A binder at this site must cover a mixed surface, where aliphatic side chains and glycines on helices lie between a stretch of β-strand and a partly polar loop. The target is a thiamine pyrophosphate enzyme TPP-binding domain-containing protein from the Terrabacteria group. Every structure and binding outcome described here is computed, not measured.

Target sequence: MTTNYTIKTLPDLEQVAPGRSGCDGCGAVMAARWISKITGQSTIMVNATGCMCVNYGYAGAPLHPYIHSLFENTGSILSGIDAGLRALGKRREVNLVGLAGDGGTVDIGFQSLSGAVERQHRFLYVCYDNEGYMNTGGQRSGATPYGSNTATTPVGSEQQGEGLSLLRRKNMVLVMAAHGIPYAATASIAYPLDFMNKVKKAIEIDGPTYLHVLAPCPTSWGFASEESVKIGKLAVETRFAPLYEVEQGKKIVLDRRRSKGTPIIEYLKAQKRFSHLLKPENQHRVDEIQSQIDESWRYLESLAQE

Starting minibinder, 63 residues with five strands: GSRTQEVEFEIKDDTITIIVIESSSSGGRSNVITIIITYDKKKKTFKIKIMLNGRDYQEFEFR

Folding the sequences together gives this model.
Amino acid sequence: MTTNYTIKTLPDLEQVAPGRSGCDGCGAVMAARWISKITGQSTIMVNATGCMCVNYGYAGAPLHPYIHSLFENTGSILSGIDAGLRALGKRREVNLVGLAGDGGTVDIGFQSLSGAVERQHRFLYVCYDNEGYMNTGGQRSGATPYGSNTATTPVGSEQQGEGLSLLRRKNMVLVMAAHGIPYAATASIAYPLDFMNKVKKAIEIDGPTYLHVLAPCPTSWGFASEESVKIGKLAVETRFAPLYEVEQGKKIVLDRRRSKGTPIIEYLKAQKRFSHLLKPENQHRVDEIQSQIDESWRYLESLAQE
Amino acid sequence: GSRTQEVEFEIKDDTITIIVIESSSSGGRSNVITIIITYDKKKKTFKIKIMLNGRDYQEFEFR
Repeated sequence: MTTNYTIKTLPDLEQVAPGRSGCDGCGAVMAARWISKITGQSTIMVNATGCMCVNYGYAGAPLHPYIHSLFENTGSILSGIDAGLRALGKRREVNLVGLAGDGGTVDIGFQSLSGAVERQHRFLYVCYDNEGYMNTGGQRSGATPYGSNTATTPVGSEQQGEGLSLLRRKNMVLVMAAHGIPYAATASIAYPLDFMNKVKKAIEIDGPTYLHVLAPCPTSWGFASEESVKIGKLAVETRFAPLYEVEQGKKIVLDRRRSKGTPIIEYLKAQKRFSHLLKPENQHRVDEIQSQIDESWRYLESLAQE
Repeated sequence: GSRTQEVEFEIKDDTITIIVIESSSSGGRSNVITIIITYDKKKKTFKIKIMLNGRDYQEFEFR
């Protein structure tokens, strides 16, 4: 039975010890803490190189096992653990979770993840998406938004054409859905009950599952750390990062209520990485971003067949 | 970059062994991570031992 949690029915026991290293106010830390709260003590977590490697590596580690993986091999390790536990007849006794940043998911680790999903291994893979390689200085990744200022696509690079980071980011949930994955969804640290219930749903499925979690990064995105929830809410409300689930690789359940269509400028103006777009001469870029969001939203609506 | 990674695993008796080898074609460090998972039938617990480059790094025991 997969009854959803309410605030009053959430597990009481915290699975992460006090103390941590790394970025304060980091959305990735919030996501990881809540994952462990739901998966409980009988969890093996495979943590790829990234912001969570720094945060969990020295202090504040989970009270359940976690394994540091190398950047590219998280999916392969998950596959091996799943297969091994099945061979021992013990797979159902353990929640198996992969945890990786967007660089370790969308770029370097994609082949390993794709292979593990293709082989139908049972695991939950969570990407905490902070839209860049934030642990090494904010380089562009396949998840980095169009028009953002990054270390590898900085303001001024438009001298070689359009400038800035004009490359479109990858939609990992739809990519995973194309593999026929039993369950893939987006989530946000701004909606923790929704997020934690998606974790619960995913770990109960006998097959590969994927969650893509927007994890605002105060330092690299340029906002006050206490605004992480506000930024995460704006991402959903503007339809920049809408909340949806894909079941059985094809059925889309789209959260239309939270994605009310707030103009994208509200999301952009709240973050220093987009501040150059607020200049009057860049209004056409803002219009382009709004158009891309509108197109992406209509595409999702068409897939949801409503 | 020019990094390659290989993951091998083996299941023997009540033990799962996973070996992760990272190599660089440019002469960078080769890292070997070994993950050993054992189920103890008497205690009804799992033990996980993690080794880095042949050296014990971390251990867990859980039910």

Each step applies swaps to the template, the best binder so far. Swapped residues belong to the binder, and the partners they contact belong to the target.

Predicted engagement of the target by the Q5M/I50G variant persists essentially unchanged. On strand 1, methionine still lies against target E72 and N73 but forfeits glutamine's hydrogen bonds to them and its L70 contact. On strand 4, glycine gives up target I67. These interactions appear dispensable, and the template stays.

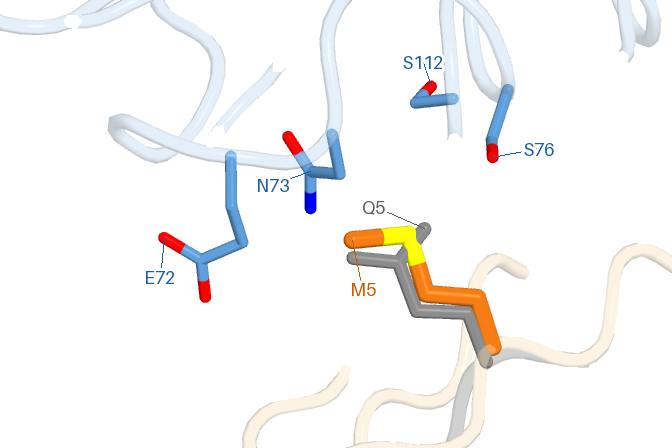
Q5M beside target E72 and N73, with the old side chain gray, the new orange and target residues blue. These views use one predicted model apiece and draw its polar contacts as dashes; only those that persist from model to model count as bonds in the text.

Consider I37W/F46W, which is predicted to hurt binding severely. In the template, I37 on strand 3 meets target I81, and F46 on strand 4 meets K90, E93 and V94. The variant cannot be placed reliably, perhaps because the indole rings are too bulky here.

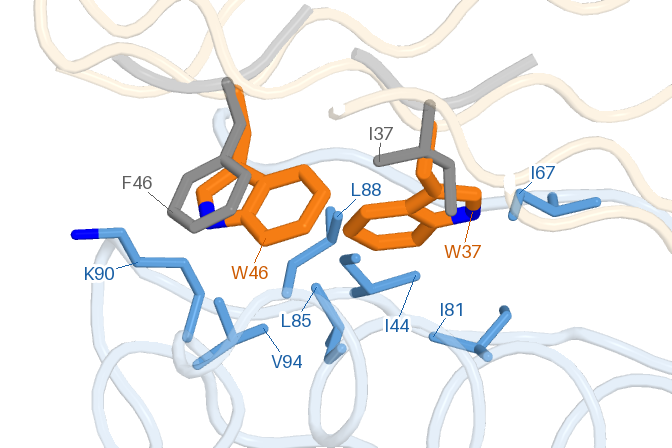
I37W/F46W laid onto the template's pose, near target I81, K90 and V94.

F9M/V20T/Y57F probably makes no difference to modelled binding. Methionine takes over the ring's contacts with helical target residues G80 and A83. Threonine on strand 2 keeps I77 but loses L70 and N73, while either ring at position 57 only grazes H68. The swaps are not retained.

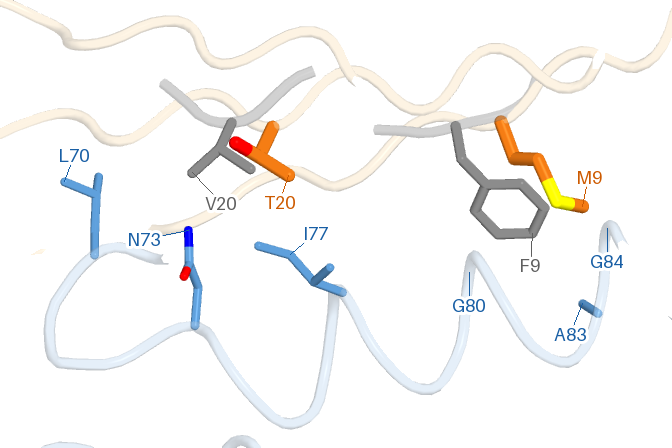
F9M and V20T with target L70, N73, I77, G80 and A83.

Computed engagement by the F9W/D13L/I37V variant wanes. The binder sits differently: position 9 moves from target G80 and A83 to A87, position 37 moves from I81 to G84 and L88, and loop position 13 loses its faint touch on L88. Tryptophan may fit poorly against the helix, although the smaller valine could also cause the shift.

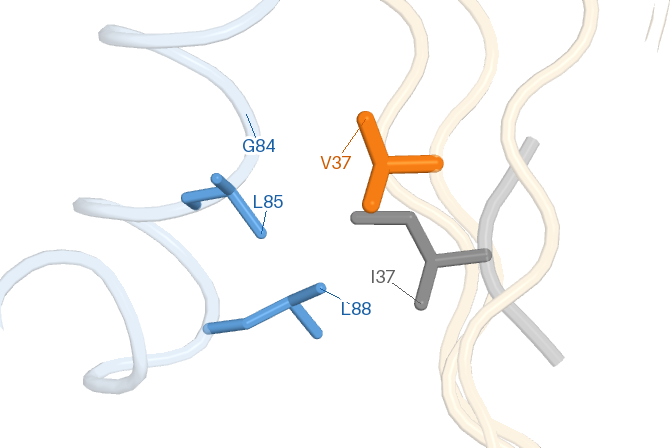
I37V near target G84, L85 and L88, with the old binder laid onto the new pose.

Turning to E22Y/Y39A/F60E, predicted binding suffers greatly. The original residues touch target L70, K90 and the H64–Y66 stretch, respectively, and the variant finds no dependable placement. Removing aromatic surface and putting a charge beside target P65 are both plausible causes.

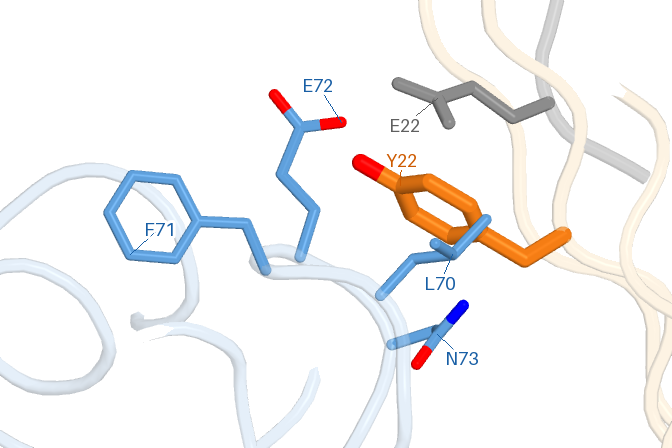
E22Y laid onto the template's pose, beside target L70 through N73.

Q5A/E22L/Y39H is expected to impair binding sharply. Alanine cannot make glutamine's hydrogen bonds to target E72 and N73, leucine replaces an acid beside L70, and histidine offers K90 a smaller ring. The modelled complex is too uncertain to show which change matters.

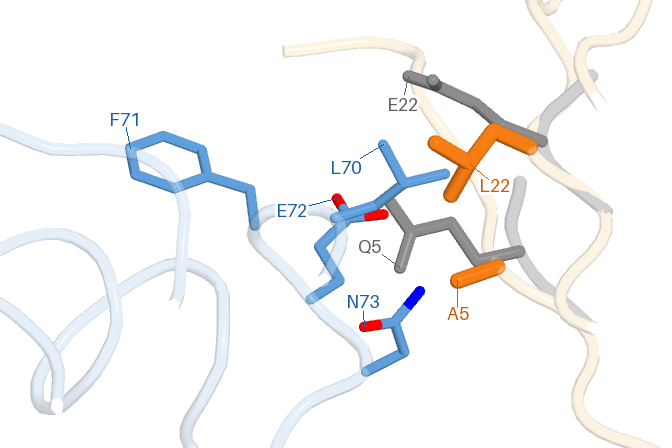
Q5A and E22L laid onto the template's pose, near target L70, E72 and N73.

Predicted engagement by the Y39Q/Q58M variant falls steeply. Y39, on strand 3, rests against target K90 in the template, whereas Q58, on strand 5, only brushes Y66. No trustworthy arrangement emerges. Suspicion falls on losing the tyrosine, whose ring suits lysine's aliphatic stem.

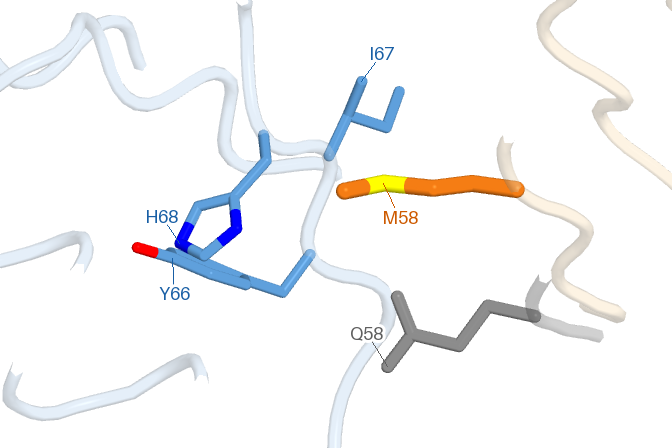
Q58M with target Y66, I67 and H68.

Consider next Q5N/D13I/I16Y, which hurts computed binding. The shorter asparagine loses glutamine's hydrogen bonds and scarcely reaches target E72, and position 13 leaves L88. On strand 2, tyrosine keeps G84 and L88 but trades L85 for A83 and A87, possibly crowding binder I11, which loses target G84.

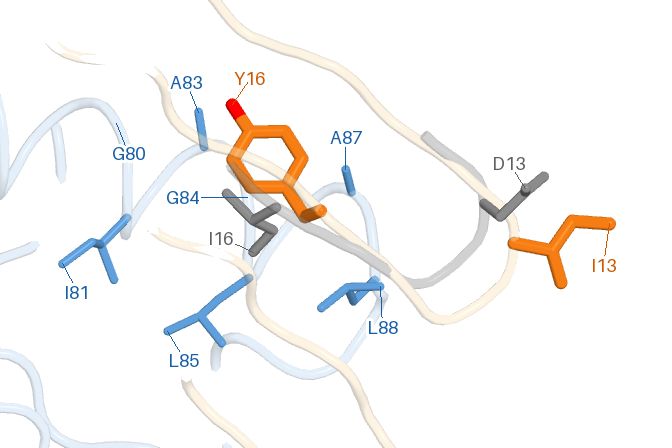
I16Y and D13I with target A83, G84, L85, A87 and L88.

Q5W/Y39D/F60V probably impairs binding greatly, according to the prediction. The swaps remove the amide bonded to target E72 and N73, the ring against K90 and the ring over P65 and Y66. No credible placement remains, as with every other variant lacking Y39, though that residue is never changed alone.

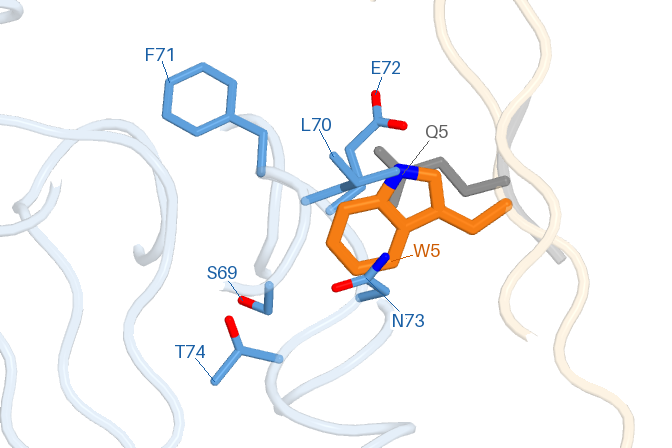
Q5W laid onto the template's pose, beside target S69 through T74.

Modelled engagement by the V20A/F46M variant weakens. Alanine keeps target I77 but loses L70 and N73, while methionine keeps K90 and V94 and exchanges E93 for L85. Threonine at position 20 shed the same contacts without evident cost, so the missing F46 ring or alanine's smaller volume may be responsible.

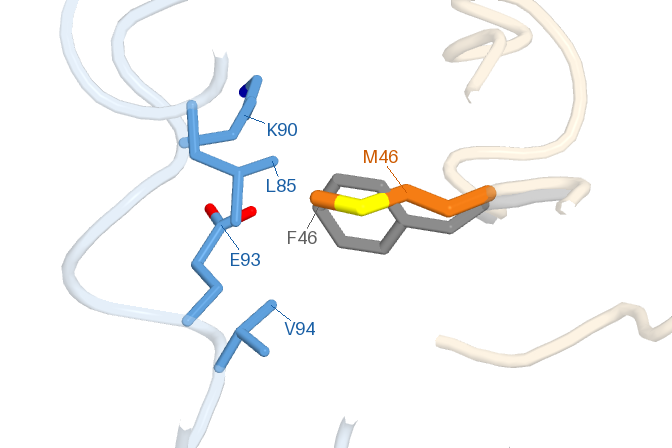
F46M with target L85, K90, E93 and V94.

Take F9L/E22D, which helps predicted binding. Leucine covers target A83 and G84 in place of G80 and A83, perhaps fitting this flat helix face more closely. Aspartate, on strand 2, leaves L70 for E72, a pairing of like charges that does not explain the gain. Elsewhere, binder Q58 gains hydrogen bonds to the backbone of target Y66 and H68. This variant becomes the template.

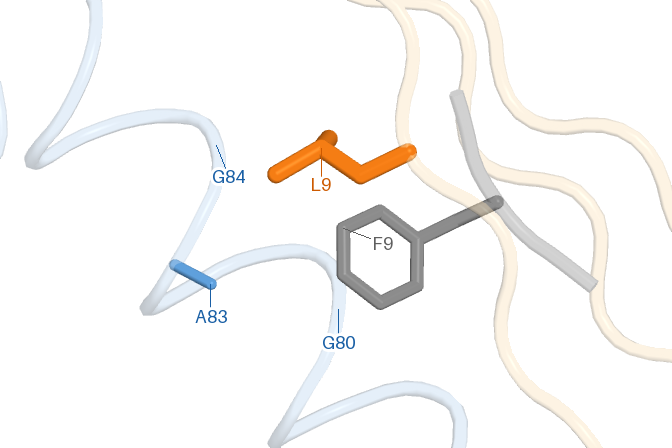
F9L with target G80, A83 and G84.

Q5I/I11V/L52R is expected to improve binding. In the current template, Q5 hydrogen-bonds to target S76, S112 and the E72 backbone; isoleucine simply rests against E72 and N73. Valine preserves the A87 contact. Arginine on strand 4, where leucine had no stable partner, reaches H68 and bonds to its backbone, which may offset the lost hydrogen bonds. All three swaps are carried forward.

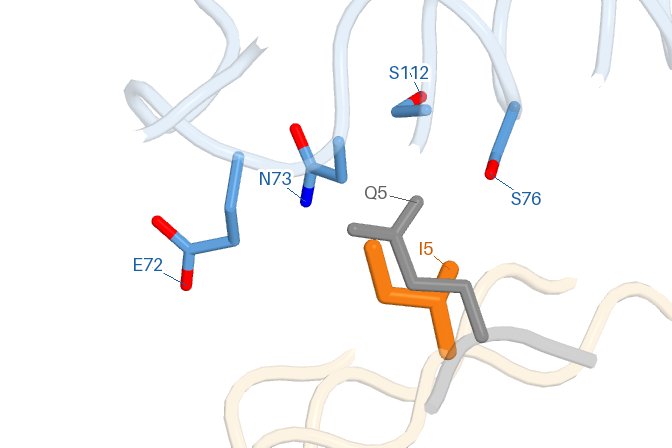
Q5I with target E72, N73, S76 and S112.

Predicted engagement by the R3F/I33M/F62L variant intensifies. On strand 1, phenylalanine surrenders arginine's salt bridge but still touches target E72, reaches I108 and bonds through its own backbone to Q111. Methionine on strand 3 adds S69 to its I77 contact, and leucine on strand 5 retains S42, I44, P65 and V94. Binder D22 also gains a hydrogen bond to N73. Broader coverage may explain the gain, and this variant becomes the template.

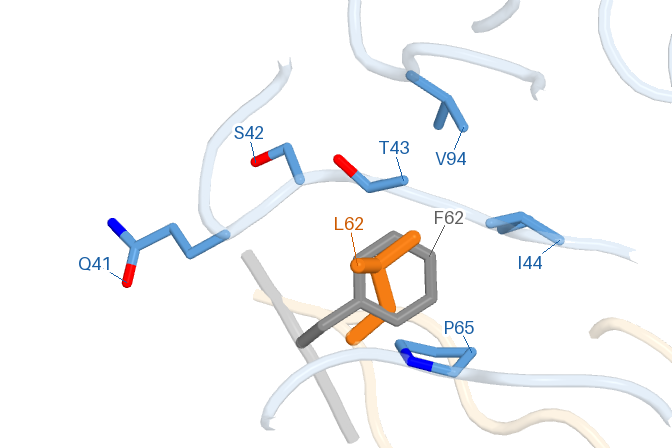
F62L with target S42, I44, P65 and V94.

Now consider I16K/Y57W, which badly hurts modelled binding. Lysine keeps target L88 but abandons G84 and L85, plausibly because its charge is ill suited to that nonpolar patch. Tryptophan on strand 5 loses the hydrogen bonds that tyrosine now makes to target Y58 and H68. Either swap could be responsible, and binder F3 also lets go of I108 and Q111.

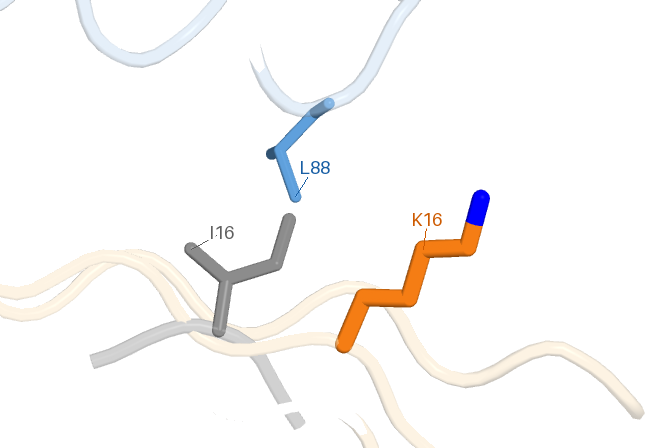
I16K beside target L88, with the old binder laid onto the new pose.

I16A/S30K/N31D probably leaves computed binding unchanged. Alanine loses target L85 but holds G84 and L88, suggesting that a small nonpolar residue suffices. Loop position 30 still has no stable partner, and position 31, on strand 3, keeps L70. The template is retained.

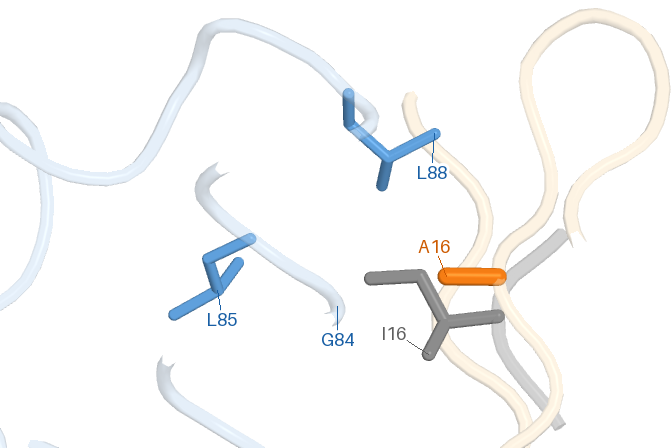
I16A with target G84, L85 and L88.

Predicted engagement by the F3L/V20I/N31H variant stays about level. Leucine keeps target E72 but loses I108 and Q111, position 20 shifts from N73 to I77, and histidine maintains L70. The extra reach of F3 thus seems inessential, and the template stands.

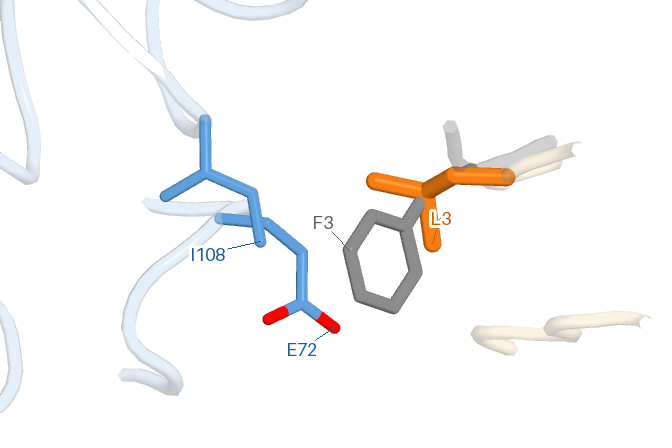
F3L with target E72 and I108.

The best design overall carries R3F/Q5I/F9L/I11V/E22D/I33M/L52R/F62L. Its interface is modelled with confidence, and it is predicted to bind far better than the start.

Final sequence: GSFTIEVELEVKDDTITIIVIDSSSSGGRSNVMTIIITYDKKKKTFKIKIMRNGRDYQEFELR

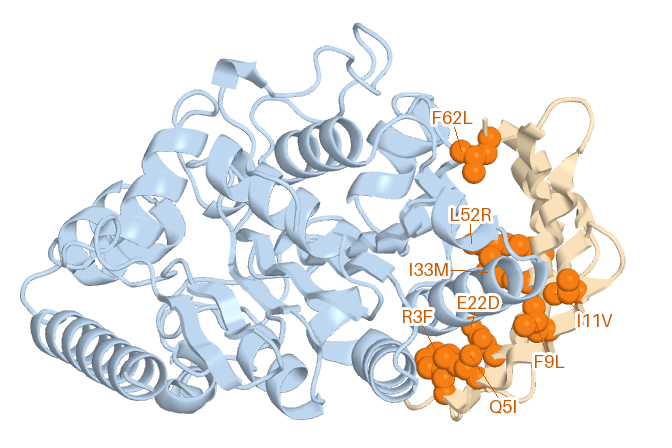
The final complex, with the target pale blue, the binder pale orange and side chains that differ from the start as orange spheres.

The predictions favor a sheet that presents moderately sized aliphatic side chains to the target helix spanning S76 to L88, through binder positions 7, 9, 11, 16, 18, 33, 35 and 37. They favor keeping aromatic Y39 and F46 beside target K90, and F60 and a hydrophobic residue at position 62 around target P65. Binder Y57 and Q58 supply hydrogen bonds near target H68, whereas positions 3 and 5 can be nonpolar despite neighboring target E72.

Changes to avoid are replacing Y39, F46 or F60, altering the size of I37, placing tryptophan at position 9 or 57, and putting lysine or tyrosine at position 16. Because every swap is tested alongside others, these preferences for individual positions remain inferences.